Designing a minibinder against a Rhizobiaceae methyltransferase domain

A tryptophan on a loop is the landmark of this site on a methyltransferase domain protein from Rhizobiaceae. The starting 85-residue minibinder sets a helix against it and pairs a strand with a neighboring target strand. All structures here are computer models, and every binding outcome is a prediction drawn from them.

Target sequence: MTGHAFQVLLDENAILATLAVMREHLAAGGRIVFESRNPAIDWKARWDGGVFEVIHDGLVVRKTRDVVSYDEGRAHFETRYHFPEETLVSESELLFLSRNDIERHLEASGLRADAVYGDWDRQPFDERNAEEMIFVVRRAS

Starting binder: DDDAGLVVIFVNDETDDALIIVLGDDVVFFRAKPDNIFEVAKAYWKGDPPPKEPTMSPEEARKFLSDEAVDEIFELLEKAFKDKQ

In silico complex, binder last:
């Protein structure tokens, strides 16, 4: 499971500590750009029961994903890798914050979003349908 | 639809440089121009190979950010990534 690093920050203290480090290293007049998933999308339905194939050391391995819980934007899911002689289980938790929640954390960290896009083509963020939120962030004046 | 990693981009318009940090199974650094950062990130998220420009080595990334900055960001994100269930 590749990480979605902003979403692995599971509580306010972790979020604010990470934003503070990012702000500290932001050049004068510089910008930070990062992405998070839009909680308006039904990620439980999208991810539960997912089946994929991956290649590991030349073997095709079937990977399955189950959403164990999804409450208040917190997703707990399990990924199973089905090898011929064993199944390995990985557990993950992600936090799906709204645009407003993320902007509140930015403000608390002395930052401000200048733009929020719905994709890397810079389409305007569609609160109902965009899967991604891409924040362009500066120091707050 | 299992997305790889997070893209965090630091842009410095005065030096006309940008550092793209991709956090997935490994940490990868790319150098880009500020007006090119969205194209590089788009290619990454579509699963395309990154631009043929080489990945930035850790030594090159340190020229853009201090060693402390790289270590602090990586340590915070790695801890959060490994400490989830």
């Amino acid at each position: 499971m590749t990480g979605h690093a902003f979403q692995v920050l599971l509580d306010e203290n972790a979020i604010l500590a990470t934003l503070a480090v990012m702000r500290e290293h932001l050049a004068a007049g510089g910008r930070i750009v990062f992405e998070s998933r839009n909680p308006a999308i039904d990620w439980k339905a999208r991810w539960d029961g997912g089946v994929f194939e991956v290649i590991h050391d030349g073997l095709v391995v079937r990977k399955t994903r189950d959403v164990v819980s999804y409450d208040e934007g917190r997703a707990h899911f399990e990924t199973r890798y089905h090898f011929p002689e064993e199944t390995l289980v990985s557990e993950s938790e992600l936090l799906f914050l709204s645009r407003n929640d993320i902007e509140r954390h930015l403000e608390a960290s002395g930052l401000r979003a200048d733009a929020v896009y719905g994709d890397w083509d810079r389409q305007p963020f569609d609160e109902r349908n965009a899967e991604e939120m891409i924040f362009v962030v500066r120091r707050a004046s | 639809d299992d997305d790889a990693g997070l893209v965090v981009i630091f842009v410095n318009d005065e030096t006309d440089d940008a550092l793209i940090i991709v956090l997935g199974d490994d940490v990868v650094f790319f150098r880009a121009k500020p007006d090119n950062i969205f194209e590089v990130a788009k290619a990454y998220w579509k699963g395309d190979p990154p631009p043929k420009e080489p990945t930035m080595s850790p030594e090159e990334a340190r020229k853009f950010l201090s060693d402390e900055a790289v270590d602090e960001i990586f340590e915070l994100l790695e801890k959060a990534f490994k400490d989830k269930q």

Each round mutates the current lead, the best binder so far.

Round 1. F38W enlarges a residue in the binder's first helix that packs against target Tyr117, Trp120 and Arg122. Is the variant predicted to bind more tightly than the starting design? Result: Yes, more tightly. Trp38 keeps those partners and adds target Val33, Ile134 and Val136, while binder Trp45 gains target Glu132. The larger ring probably fills a hydrophobic hollow more completely. This becomes the current lead.

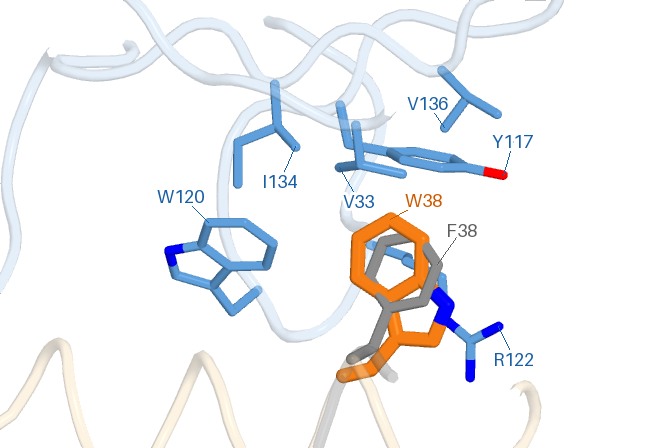
F38W, with the old side chain gray, the new one orange, and target Val33, Tyr117, Trp120, Arg122, Ile134 and Val136 blue. These views use one predicted model apiece and draw its polar contacts as dashes; a bond that most other predictions lack is treated as absent in the text.

Round 2. A41E, W45F and L76F alter the binder's helices. Ala41 rests on target Trp120, Trp45 on His4, Glu35, Trp120 and Glu132, and Leu76 grazes Ala17, Thr18 and Val21. Are they predicted to undermine what the current lead does well? Result: Yes, severely, leaving no reliable binding pose. A charge against Trp120 and a smaller ring beside it are both plausible causes.

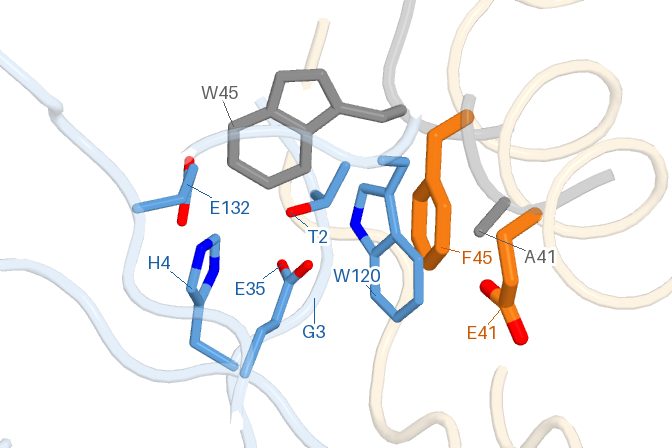
W45F and A41E near target His4, Glu35, Trp120 and Glu132.

Round 3. E14G changes a binder loop residue that brushes target Ala28, and A41D changes the alanine on target Trp120. Quick check on the prediction: gain, loss or wash? Result: A large loss, with no dependable pose. Both acidic replacements of Ala41 accompany a collapse, suggesting that charge suits this spot poorly, though neither is tested alone.

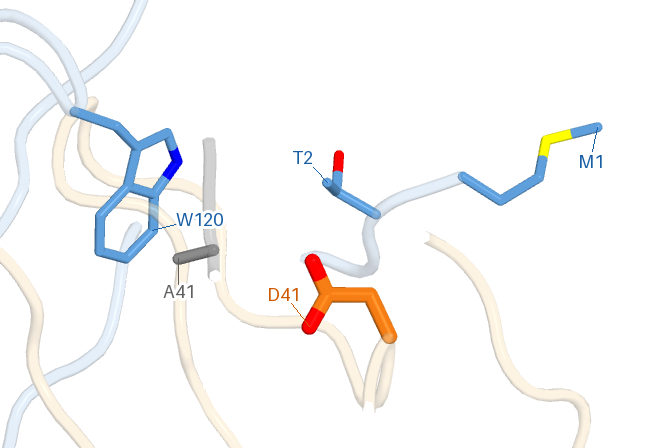
A41D, overlaid on the earlier pose, with target Met1, Thr2 and Trp120.

Round 4. I9P and F10L alter the binder's first strand, and A80M its last helix. Ile9 pairs its backbone with target Val33 and packs on Val33 and Trp120. Phe10 meets target Ile32, and Ala80 skims target Val8 and Leu9. Is this predicted to be the better binder? Result: No, far worse, and its placement is uncertain. Proline lacks the amide hydrogen used in strand pairing, making it the likeliest culprit.

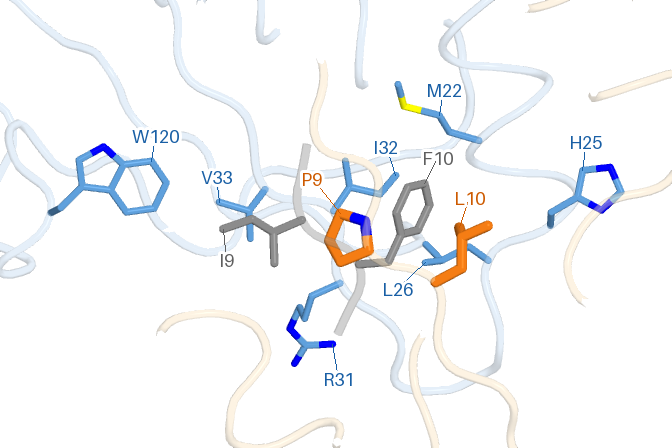
I9P and F10L near target Arg31, Ile32, Val33 and Trp120.

Round 5. L6V, V11D and L77M replace binder residues that touch target Ala5, Arg31 and Leu9, respectively. Val11 also pairs its backbone with Arg31. Do they enhance modeled binding? Result: No, they greatly reduce it, and no convincing complex forms. Aspartate is a poor strand former and may disrupt the pairing, but the other mutations could contribute.

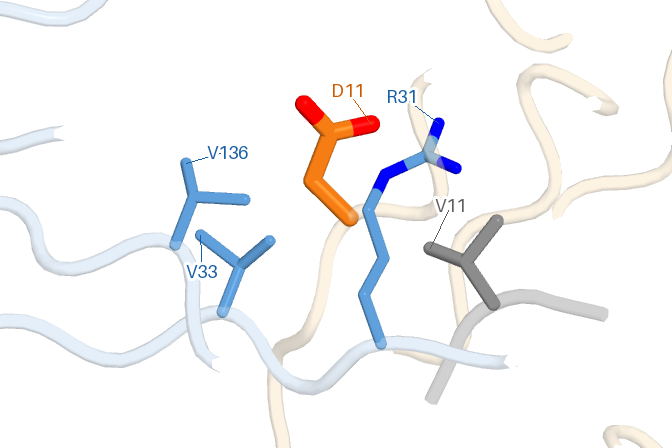
V11D, overlaid on the earlier pose, with target Arg31, Val33 and Val136.

Round 6. V7I lengthens a binder strand residue that grazes target Phe34, and D35E a helix residue with no lasting target contact. Is the variant expected to bind more tightly than the current lead? Result: Yes, more tightly. Ile7 reaches target Trp120 and Glu35 of the binder stays clear of the target, while binder Ile73 loses target Val21. Extra cover for Trp120 may explain the gain. Both mutations carry forward.

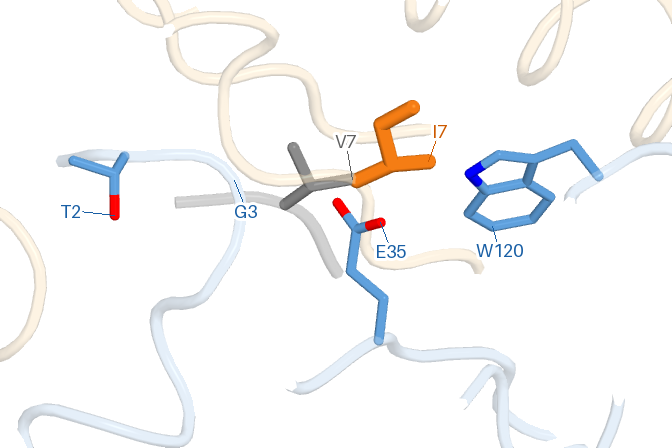
V7I with target Thr2, Gly3, Glu35 and Trp120.

Round 7. I37M, K42E and L76I come together. Binder Ile37 brushes target Val33, Lys42 lies on target Trp120 and forms a salt bridge with Asp121, and Leu76 skims target Val8 and Leu9. Are they predicted to undermine the current lead? Result: Yes, they undermine it. Met37 changes little and Ile76 meets target Thr18. Glu42 keeps its packing but puts a negative charge beside target Asp121, probably turning attraction into repulsion.

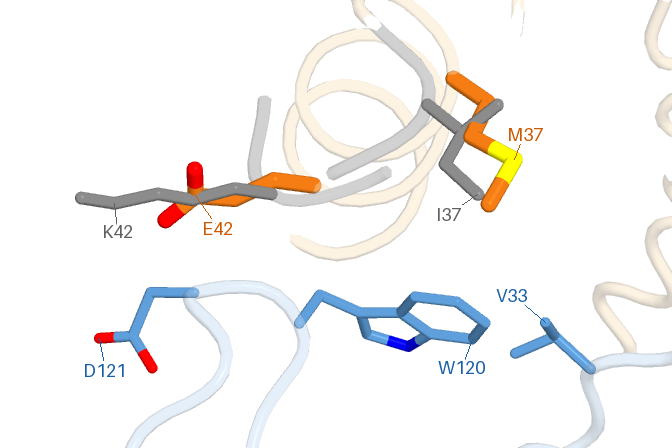
K42E and I37M with target Val33, Trp120 and Asp121.

Round 8. I9R puts a long, charged side chain where the binder's strand packs on target Val33 and Trp120. Is that a predicted gain, loss or wash? Result: A large loss, without a trustworthy pose. This lone mutation shows that position 9 matters, presumably because its hydrophobic surroundings accommodate arginine badly.

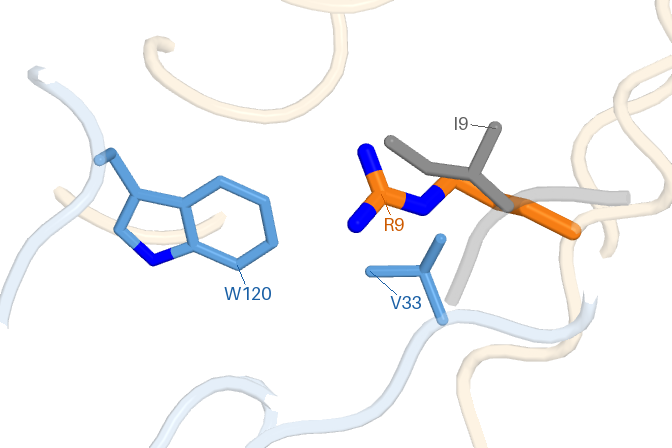
I9R with target Val33 and Trp120.

Round 9. I9T changes the same binder isoleucine, and K42M replaces the lysine that bridges to target Asp121. Is this predicted to be the better binder? Result: No, far worse, with no settled pose. Threonine suits strands but is smaller and more polar than isoleucine, and methionine cannot form the salt bridge. Either could be responsible.

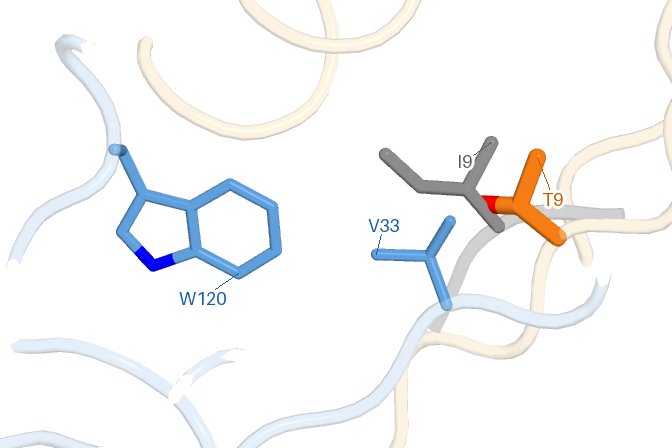
I9T with target Val33 and Trp120.

Round 10. V8S, D13A and L65V are next. Binder Val8 lightly touches target Ile32, Val33 and Phe34, Asp13 forms a salt bridge with target Arg31, and Leu65 grazes target His25. Do they enhance predicted binding? Result: No, they sharply reduce it, and the binder cannot be placed reliably. Removing the charge pair while making the strand more polar may loosen its hold.

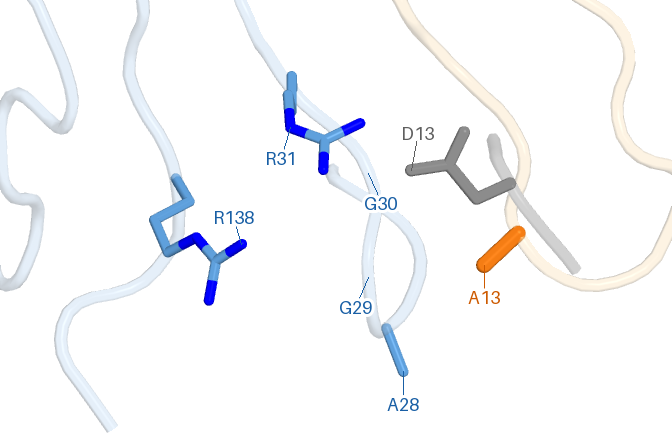
D13A with target Ala28, Gly29, Gly30, Arg31 and Arg138.

Round 11. E72L and A80I add hydrophobic bulk to the binder's last helix, where Glu72 touches target Val21 and Ala80 touches target Val8. Is the variant expected to bind more tightly? Result: No, about as tightly. Leu72 packs on target Thr18 and Val21, Ile80 on target Ala5, and binder Phe10 gains target His25. These contacts bring no evident benefit, and the current lead stays.

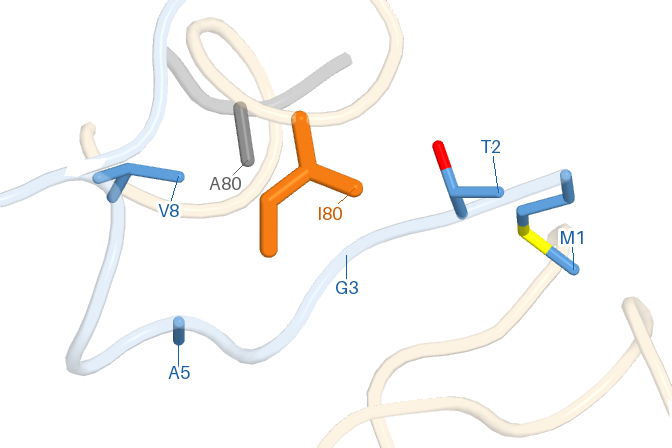
A80I with target Met1, Thr2, Gly3, Ala5 and Val8.

Round 12. V11Y, A41F and L77Y introduce aromatic rings. Binder Val11 pairs with target Arg31, Ala41 rests on target Trp120, and Leu77 now has no stable target contact. Are they predicted to undermine the current lead? Result: Yes, severely, with no credible pose. Crowding is a reasonable guess, especially at position 41, where every tested replacement is larger than alanine.

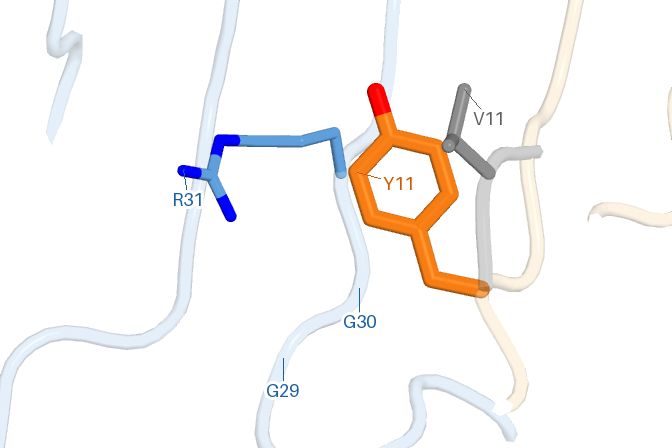
V11Y with target Gly29, Gly30 and Arg31.

Round 13. L6R, D25E and A69G alter the binder's first strand and two loops. Leu6 packs on target Ala5, Asp25 has no regular partner, and Ala69 meets target His25. Gain, loss or wash in the model? Result: Gain. The pose shifts, and Arg6 forms salt bridges with target Glu12 and Glu35, which may outweigh repulsion from target Arg37. Glu25 and Gly69 only brush the target. Binder Val70 gains target Met22, while contacts with target His4, His25 and Ala27 are lost. All three mutations carry forward.

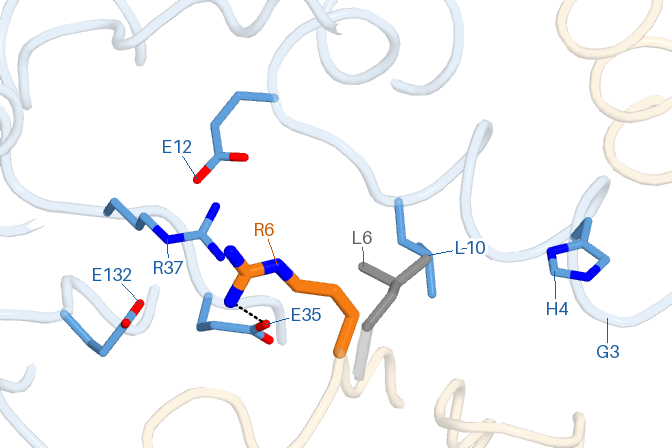
L6R with target Glu12, Glu35, Arg37 and Glu132.

Round 14. F81A removes a binder ring that only skims target Val8. Is this predicted to be the better binder? Result: No, comparable. Ala81 makes no lasting target contact, and binder Glu72 picks up target Val21. The ring apparently contributes little, and the current lead is unchanged.

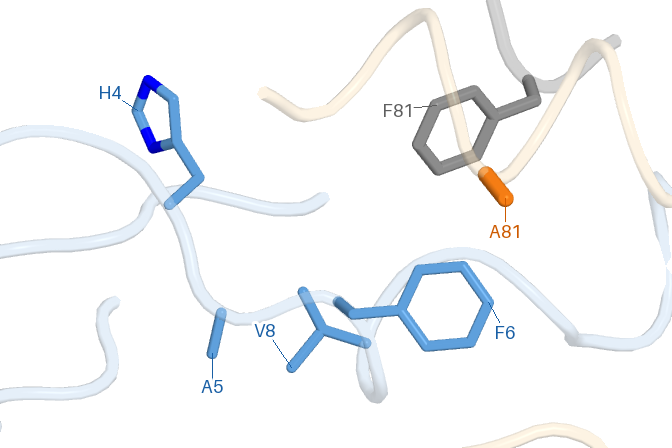
F81A with target His4, Ala5, Phe6 and Val8.

Round 15. F74W and A80I enlarge residues in the binder's last helix, neither of which now touches the target consistently. Do they enhance computed binding? Result: Yes, they enhance it. Trp74 stays off the target and Ile80 just grazes target Val8, so the contacts do not explain the gain. Both join the current lead.

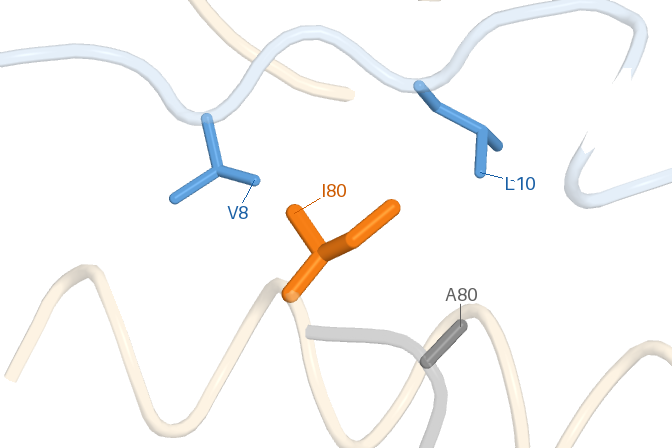
A80I with target Val8 and Leu10, the old binder overlaid on the new pose.

Round 16. V8I, V11E and K84L arrive together. Binder Val8 packs on target Ile15 and Phe34, Val11 pairs with target Arg31, and Lys84 has no regular partner. Is the variant predicted to bind more tightly? Result: Yes, more tightly. Ile8 keeps Ile15, Glu11 keeps the pairing and packing with Arg31, and Leu84 stays clear. Binder Asn12 gains target Gly29 and Gly30, while Trp45 trades target Asp119 for Glu35. Glutamate suits strands better than aspartate and may complement the arginine, though its share is unknown. All three are kept.

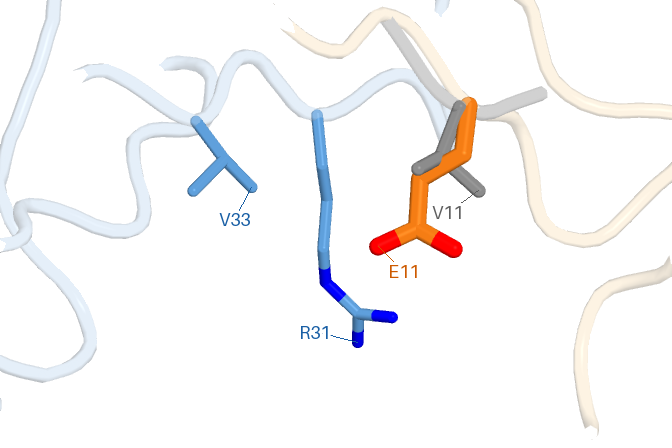
V11E with target Arg31 and Val33.

Round 17. D1E lengthens the binder's first residue, which has no stable target contact. N12T replaces an asparagine that hydrogen-bonds to the backbone of target Ala28 and packs on Gly29 and Gly30. Are they predicted to undermine the current lead? Result: Yes, severely. The pose shifts: Thr12 bonds to the backbone of target His25, and Glu1 replaces binder Asp3 as the partner of target Lys63. Binder Ile8 and Phe10 gain target Met22, but Phe10 loses target Ile32 and Asp13 its backbone bond to target Gly29. Asn12 may hold this end of the strand in place.

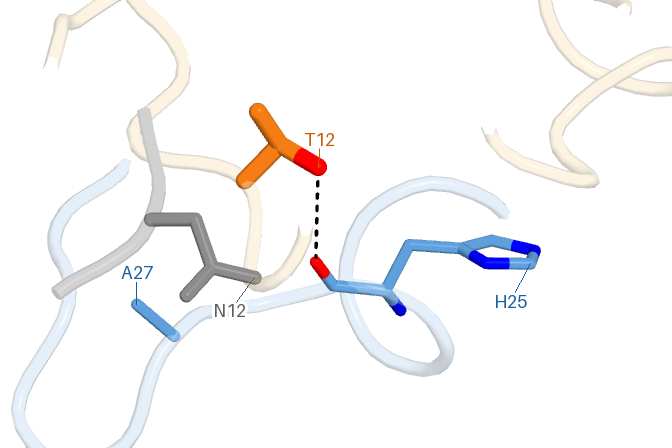
N12T with target His25 and Ala27, the old binder overlaid on the new pose.

The best design comes from round 16 and is predicted to bind far better than the start, with a confidently modeled interface. It carries L6R, V7I, V8I, V11E, D25E, D35E, F38W, A69G, F74W, A80I and K84L.

Final binder: DDDAGRIIIFENDETDDALIIVLGEDVVFFRAKPENIWEVAKAYWKGDPPPKEPTMSPEEARKFLSDEGVDEIWELLEKIFKDLQ

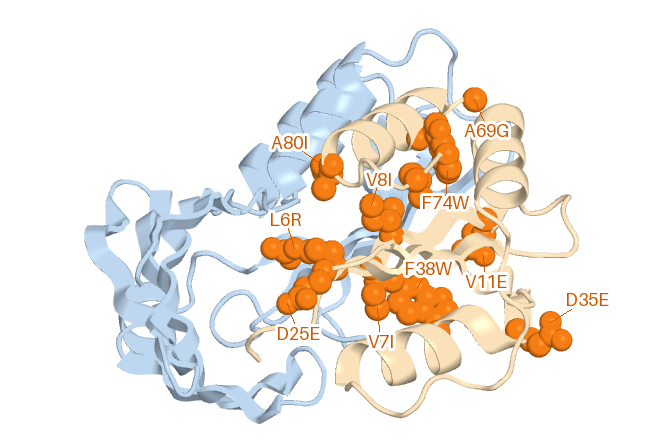
The final complex, target pale blue and binder pale orange, with side chains that differ from the start as orange spheres.

The predictions favor a binder that surrounds target Trp120 with nonpolar side chains: tryptophans at 38 and 45, isoleucines at 7 and 9, and a small alanine at 41. They also favor a strand paired with target Arg31 and Val33, ending in Asn12 against the target's loop. Around this core, they favor matched charges: binder Arg6 with target Glu12 and Glu35, Asp13 with Arg31, and Lys42 with Asp121. The evidence is cleanest at positions 38 and 9, which are each mutated alone. The models argue against charged, polar or proline residues at 9, acids or bulk at 41, and a negative charge at 42, although most of these warnings rest on combined mutations.